# Nanobody variants against a bacterial DUF5615 protein

The target was a DUF5615 domain-containing protein from bacteria, possibly one domain of a longer chain. Its binding site combined helical surfaces with neighbouring loops.

Target sequence: MRLLIDMNLSPKWADFLEGAGYEATHWSKLGAPDATDPELMTFATSHGYVIITHDLFGAILAATQGMGPSVVQVRADDLDPAAIGPQIVAALHQAGQALTEGALVTVDPARSRITLLPINREISGNANAHTGELPASFNED

The binder was a nanobody (VHH) of 115 residues.

Starting sequence: QLQLVESGGGLVQAGGSMRLSCAASRNVRHAAMGWHRQAPGKQRELVAKIGEESIIYADSVKGRFTISRDNTKNTVYLQMNSLKVEDTAVYYCAALLATTFQLYWGQGTQVTVSS

Computed backbone of the complex, before any changes:
């Protein structure tokens, strides 16, 4: 599993996650600092990265209907690895199979909560369907 | 406008093999390409996708299906082995273009697996 850290998270995340045994790279080493979410997602899809971000990627992932990358969405006020890093690593271990198959994983350290939304499975639509919203949100099931 | 044309579908006996092709009307070297399927009464699901450096399969087809691409022909393939009746569906080619982040679909090709 290769991890791509979005610009809205500190470059310190790359060193922390490498220390935890993951291949991790911060976007600042790969592309322009003003890259759009679609640019980041396109790069991640092409190179087999899982994105770690603070941003809300749900709608744009739904529009790809499973063709986009897996995303770990971090929902916390303190985004320093020293504060929440162990909980992010625990989430990566717990969700590892889902992330390799295609998933949006949301981690909320304050609530000790992880939610998984498979993006590689049945989503409403057909060839003429809307670039739809994600399926209804769910807590871990 | 990108067009995707599937071919190779048809009727096959369970345990048999079939190869689908999807020809793109222009260069797709940097696109994520994939195959989805829709069985009667079910929602469309991802079968396999291929990027420049990644390949992902649905669990239900892993070890039986192989996705590949030939960028010189702008074509993506799905080799389907050990076919099961449950694999019966309309198979759609999909492309997610890197430059526009736009998702394109083919018209679909029917695959029917008889017991």

Numbering runs sequentially along each chain and follows no antibody scheme. In the starting model, the binder's CDR3 lay against target Pro38, Met41, Thr42, Ile60 and Thr64, and reached the loop carrying Met67. CDR2 met that same loop and the helix end at target Thr45 to His47. Framework residues added contacts that included target Gln65, Asn120 and Glu122.

All structures and binding outcomes here were computed, and none was measured. Each mutant was made from the running best, initially the starting design, and compared with it.

## Lys49→Met

The CDR2 swap Lys49→Met left predicted binding about the same. Lysine had hydrogen-bonded to the backbone of target Gly66 and Gly68 and rested against Met67. Methionine cannot donate those bonds, and the nanobody adopted a different pose, with Met49 against target Ile60 and Leu61. The tie therefore did not show that the two side chains did the same job. Lys49 was kept.

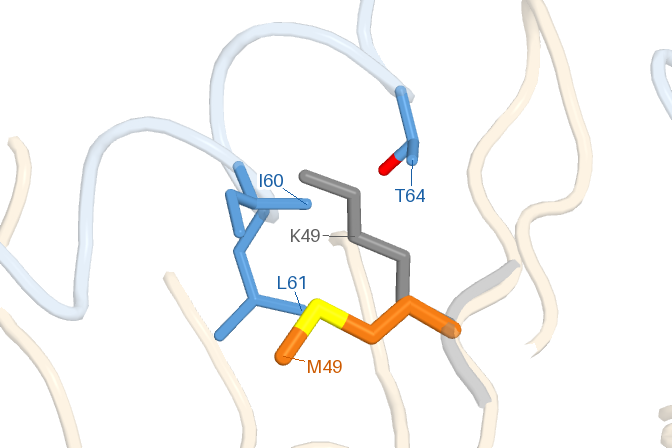
Lys49→Met, with the old binder laid onto the new pose, showing the old side chain in gray, the new one in orange and target Ile60, Leu61 and Thr64 in blue. Throughout, dashed lines are the polar contacts of just the one model drawn; the text follows the consensus of the predictions, so the two can differ.

## Lys49→Glu

With Lys49→Glu, the nanobody was predicted to bind much more weakly. No reliable complex emerged. Lysine's amine suits backbone carbonyl oxygens such as those of target Gly66 and Gly68, whereas a carboxylate would probably repel them. The starting design remained the running best.

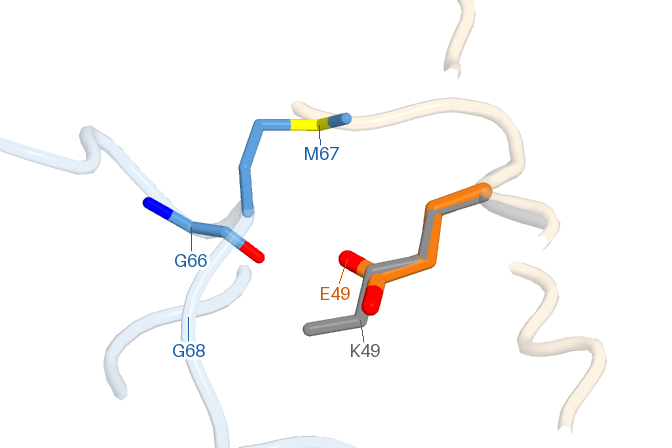
Lys49→Glu laid onto the earlier pose, beside target Gly66, Met67 and Gly68.

## Glu52→Asp and Ser54→Ala

Together, the CDR2 swaps Glu52→Asp and Ser54→Ala were predicted to strengthen binding. The shorter Asp52 kept the main-chain hydrogen bond with target Ser46 and also settled against that residue. Ser54 had bonded to the backbone of target Thr45, while Ala54 made a backbone-to-backbone bond with Ser46. Elsewhere, binder Leu103 lost contact with target Gln65.

The smaller side chains may have let CDR2 fit the helix end more closely, though neither swap could be credited alone. This mutant became the running best.

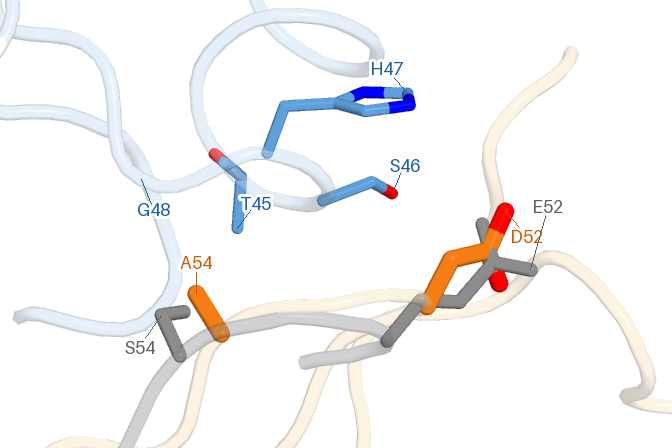
Glu52→Asp and Ser54→Ala with target Thr45, Ser46, His47 and Gly48.

## Leu96→Asn

In CDR3, Leu96→Asn gave a far poorer predicted binder. Leucine had lain against target Thr64 and Met67, and the mutant could not be placed with confidence. Asparagine is similar in size but polar, so it probably lost hydrophobic contact and was costly to remove from water. Leu96 stayed.

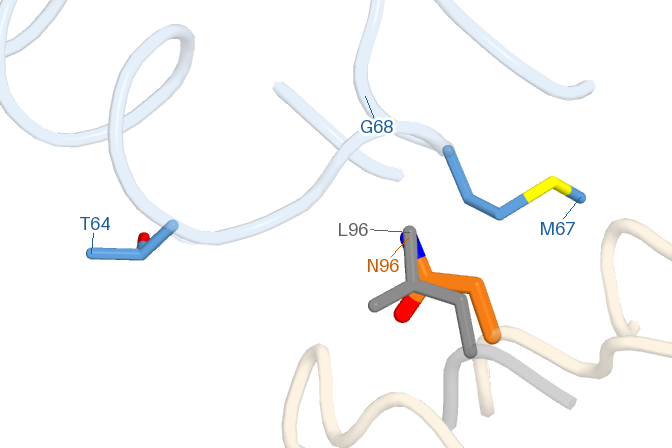
Leu96→Asn with target Thr64, Met67 and Gly68.

## Lys49→Leu and Gly51→Tyr

Pairing Lys49→Leu with Gly51→Tyr in CDR2 was predicted to weaken binding greatly. The model gave no dependable arrangement of the two chains. Leucine could not reproduce lysine's bonds to target Gly66 and Gly68, and tyrosine added a large ring where glycine had only grazed target Ser46. Either swap could have been responsible, and both were dropped.

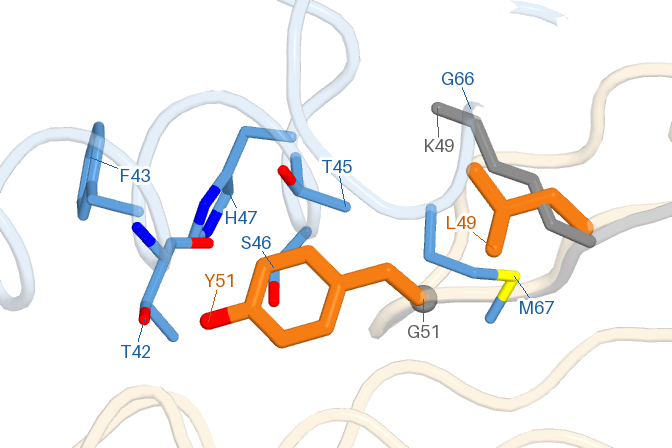
Lys49→Leu and Gly51→Tyr laid onto the earlier pose, near target residues including Thr45, Ser46, Gly66 and Met67.

## Glu53→Phe

The CDR2 mutant Glu53→Phe was predicted to bind more tightly. Glutamate had formed a salt bridge with target Arg2, shared a main-chain bond with Ser46 and touched His47. Phenylalanine gave up the salt bridge, kept the main-chain bond and lay against both Ser46 and His47. Binder Gln43 lost its contact with target Glu122, and binder Asp52 eased away from target Ser46.

An aromatic ring covering the helix end was apparently worth more than the charge pair, perhaps because water competes with surface salt bridges. Phe53 was carried forward.

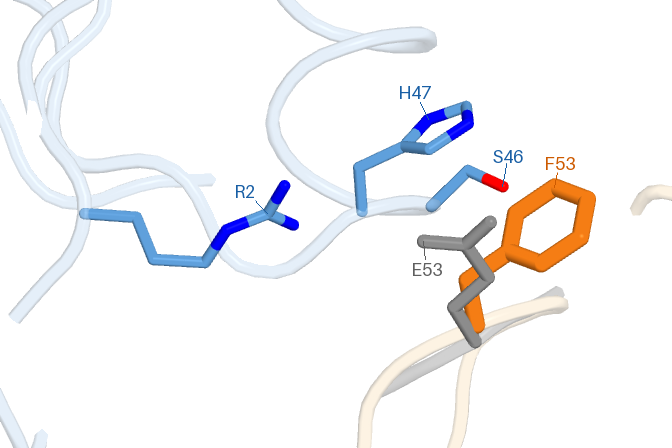
Glu53→Phe with target Arg2, Ser46 and His47.

## Met33→Pro

Predicted binding was much weaker after Met33→Pro in CDR1. Methionine had made only marginal contact with target Met67, so that contact hardly explained why the mutant lacked a trustworthy pose. Proline removes a backbone NH and restricts the chain, and may have distorted the strand supporting the binding face. The swap was discarded.

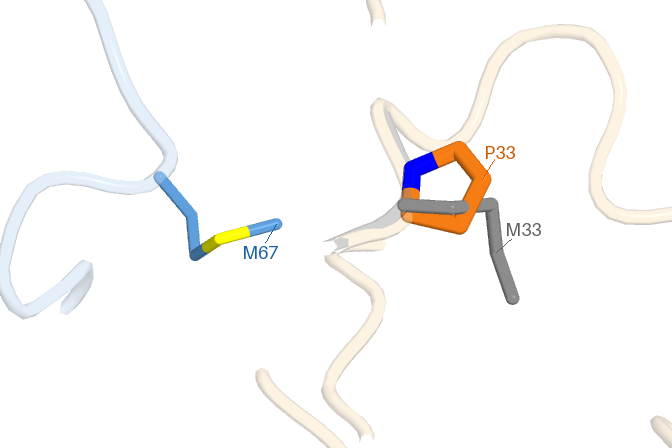
Met33→Pro laid onto the earlier pose, near target Met67.

## Gly51→Asp and Ala98→Pro

The mutant combining Gly51→Asp in CDR2 with Ala98→Pro in CDR3 was a much poorer predicted binder, and its placement was uncertain. Ala98 had touched target Thr42 and hydrogen-bonded to it through its own backbone, an arrangement proline could disrupt. Aspartate added bulk and charge close to target Ser46. The two effects could not be separated, and neither swap was kept.

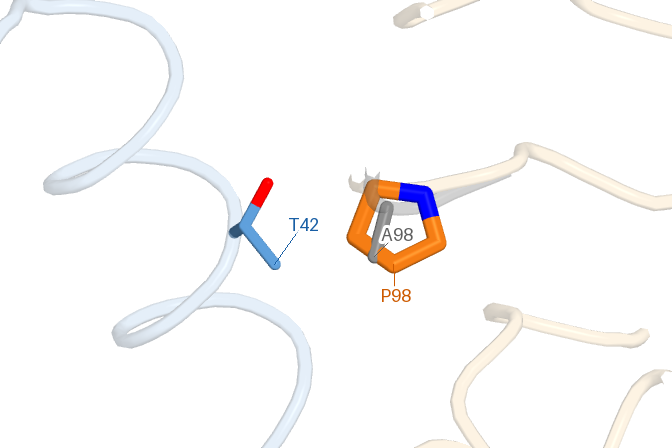
Ala98→Pro laid onto the earlier pose, beside target Thr42.

## Phe53→Ser

Phe53→Ser in CDR2 was predicted to weaken binding. Serine retained the main-chain bond with target Ser46 and added a bond to that residue's backbone, while binder Asp52 regained its contact there. However, the ring's packing against target Ser46 and His47 was gone. This suggested that covering the surface mattered more here than an extra hydrogen bond. Phe53 remained.

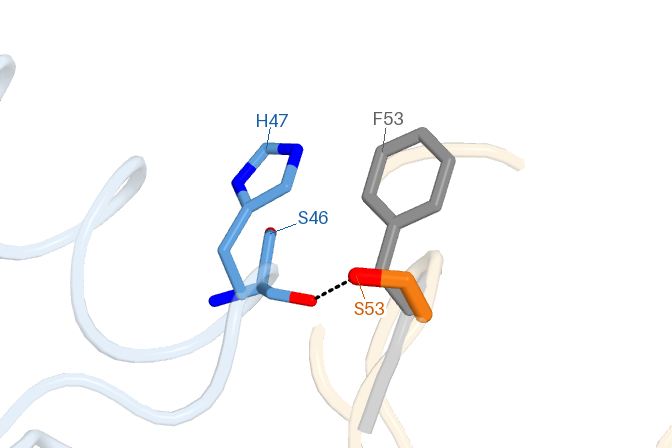
Phe53→Ser with target Ser46 and His47.

## Ala94→Asp

At the base of CDR3, Ala94→Asp was predicted to weaken binding sharply. Alanine's methyl group had sat against target Met67, and no convincing complex formed with aspartate. Burying a charge beside that hydrophobic side chain was the likely cost. The running best was unchanged.

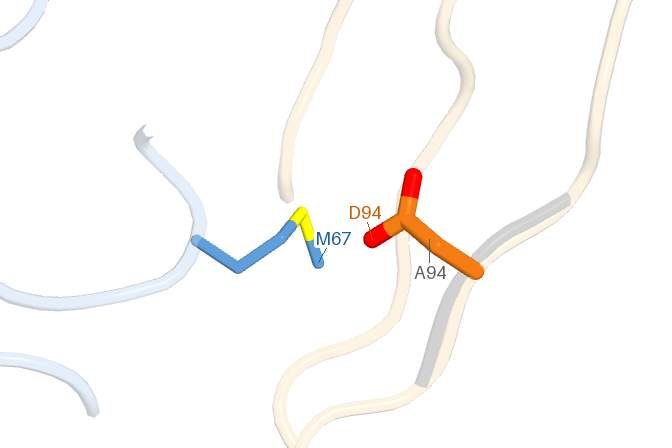
Ala94→Asp laid onto the earlier pose, beside target Met67.

## Asp52→Arg and Ala98→Arg

A mutant carrying Asp52→Arg in CDR2 and Ala98→Arg in CDR3 was predicted to bind far more weakly. It had no well-defined position on the target. The first swap reversed a charge at the fringe of target Ser46, and the second put a long side chain where alanine had fitted against target Thr42. Charge, crowding or both may have contributed. The pair was set aside.

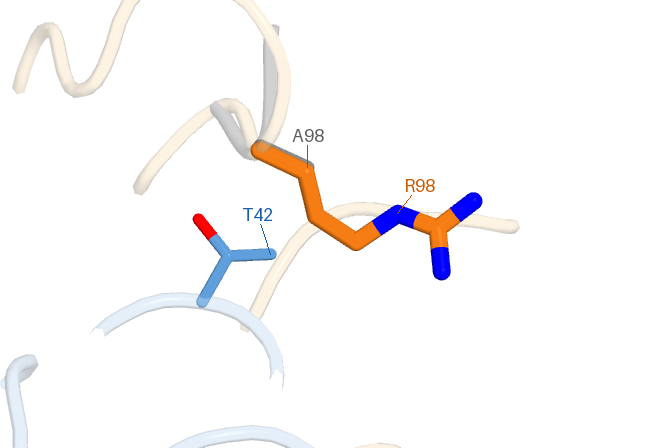
Ala98→Arg laid onto the earlier pose, beside target Thr42.

## Tyr57→Gln

Predicted binding was essentially unchanged by Tyr57→Gln in CDR2. Neither residue made a persistent contact with the target, consistent with a position outside the working interface. The running best kept Tyr57.

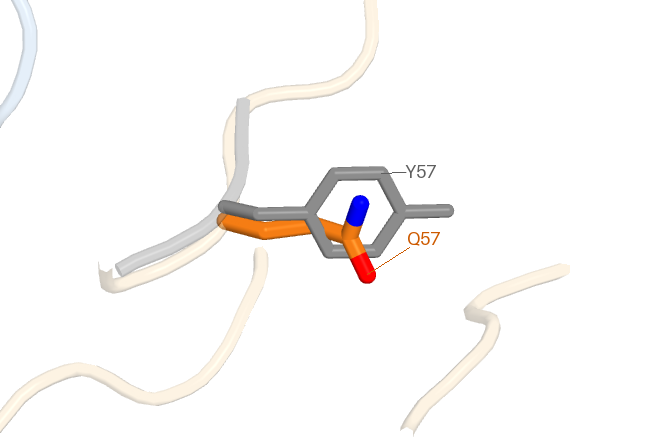
Tyr57→Gln, with no target residue close enough to be drawn.

## Phe101→Tyr

The CDR3 swap Phe101→Tyr produced a poorer predicted binder. Tyrosine preserved the ring's contacts with target Met41, Ile60 and Thr64 and also reached Pro38. However, binder Ala98 lost its backbone bond to target Thr42, and binder Arg44 traded its contacts with target Glu122 for a hydrogen bond to Gln65. The added hydroxyl may have suited this largely nonpolar patch poorly and shifted the nanobody. Phe101 was retained.

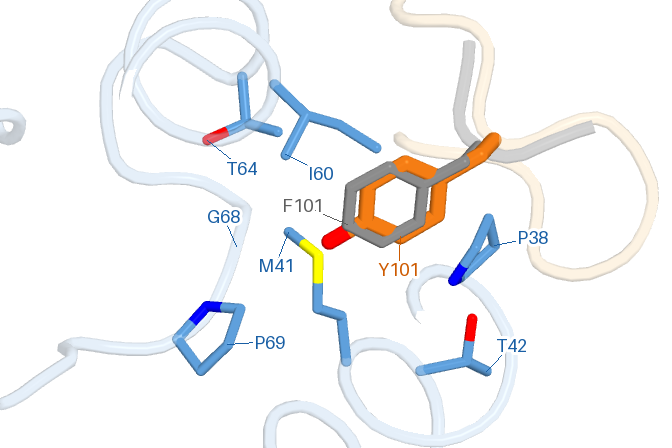
Phe101→Tyr among target residues including Pro38, Met41, Thr42, Ile60 and Thr64.

## Ala32→Ile

Ala32→Ile in CDR1 made the nanobody a better predicted binder. Alanine had scarcely reached target Thr45 and Met67, whereas isoleucine pressed against both, and against Ser46. Binder Lys49 gained contact with target Thr45, and binder Phe101 with target Thr42. In exchange, binder Phe53 stopped leaning on target Ser46, and binder Ala98 lost its hydrogen bond to target Thr42.

The larger, branched side chain probably filled a gap between the target's helix and its Met67 loop. This mutant became the running best.

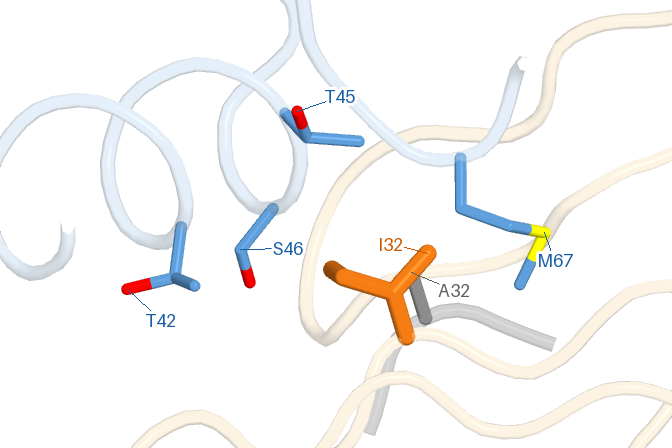
Ala32→Ile with target Thr42, Thr45, Ser46 and Met67.

## Leu103→Phe

With Leu103→Phe in CDR3, binding was predicted to be much weaker. Both side chains contacted target Thr64, Gln65 and Met67, but in the mutant, binder Asp52 lost its backbone bond to target Ser46. The rigid ring might have nudged the binder out of position, though the contacts did not account for so large a drop. Leu103 stayed.

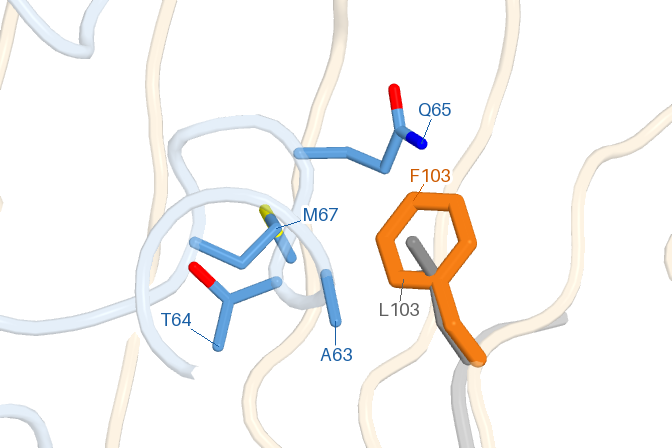
Leu103→Phe with target Ala63, Thr64, Gln65 and Met67.

## Asp52→Ser

The CDR2 mutant Asp52→Ser was predicted to bind much more weakly, and no reliable pose was found. Aspartate had bonded to target Ser46 through its own backbone, which serine could also do in principle. That contact therefore did not explain the loss. The swap was not carried forward.

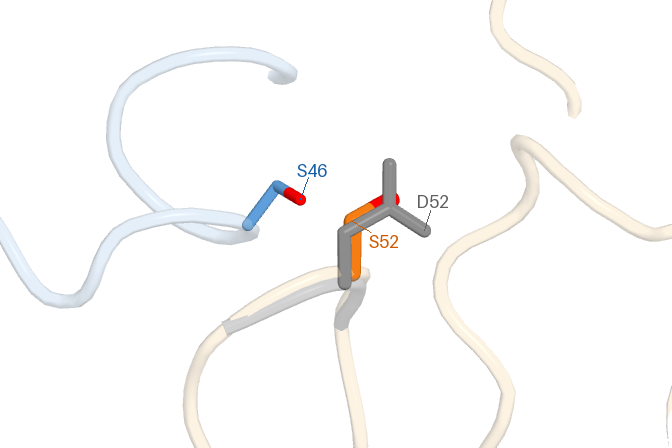
Asp52→Ser laid onto the earlier pose, beside target Ser46.

## Asp52→Asn

Asp52→Asn was predicted to weaken binding severely. The complex was too uncertain to show whether the bond to target Ser46 survived. Asparagine nearly matches aspartate in shape but is neutral. Since glutamate and aspartate both supported a complex, while serine and asparagine did not, negative charge may have mattered here, although no salt bridge was seen. Asp52 was kept.

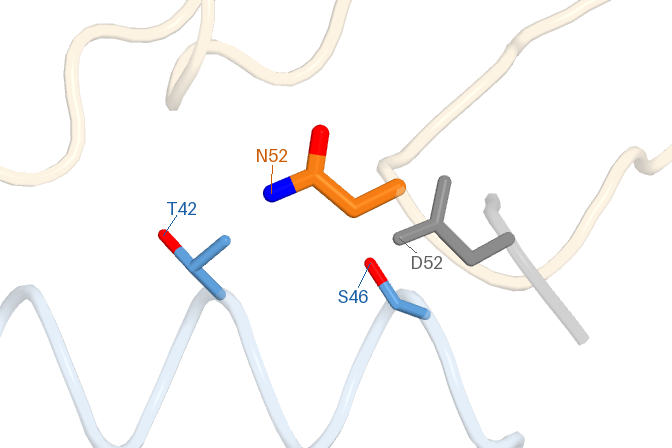
Asp52→Asn with target Thr42 and Ser46.

## The overall best: Ala32→Ile, Glu52→Asp, Glu53→Phe and Ser54→Ala

The best design carried these four swaps. It was predicted to bind far more tightly than the starting design, and its interface was modelled with confidence.

Final sequence: QLQLVESGGGLVQAGGSMRLSCAASRNVRHAIMGWHRQAPGKQRELVAKIGDFAIIYADSVKGRFTISRDNTKNTVYLQMNSLKVEDTAVYYCAALLATTFQLYWGQGTQVTVSS

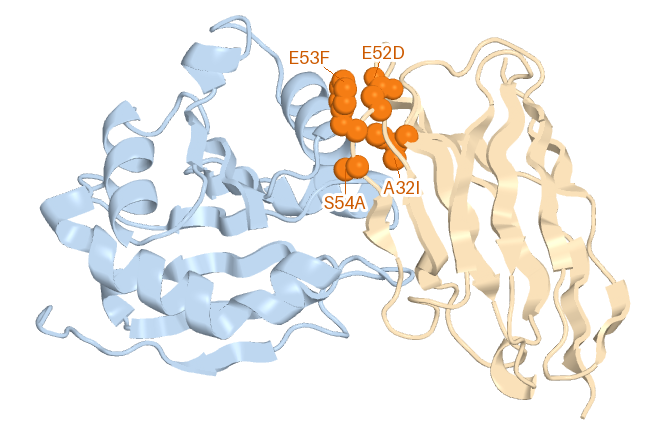
The final complex, with the target in pale blue, the binder in pale orange and the changed side chains Ile32, Asp52, Phe53 and Ala54 as orange spheres.

## What this target wants from a binder

The predictions favored a close, mostly nonpolar surround for target Met67, built from binder Ile32, Ala94, Leu96 and Leu103, with His36 alongside. Binder Lys49 supplied a hydrogen-bond donor for the backbone of the flanking target glycines; methionine matched it only in a different pose. The patch around target Met41 and Ile60 preferred phenylalanine to tyrosine at binder position 101, while the small binder Ala98 fitted against target Thr42.

At target Ser46 and His47, the models favored backbone hydrogen bonds from CDR2, with an acidic residue at binder position 52 and phenylalanine at 53. Alanine at 54 was supported only in combination with Asp52. Binder framework residues Arg44, Leu46 and Trp105 met target Glu122, Asn120 and Gln65 respectively, but were never varied.

The predictions argued against negative charge at binder positions 49 and 94, a polar residue at 96, proline at 33, neutral replacements at 52 and an aromatic ring at 103. Larger residues at 51 and proline or arginine at 98 also warranted caution, although they appeared only in paired swaps.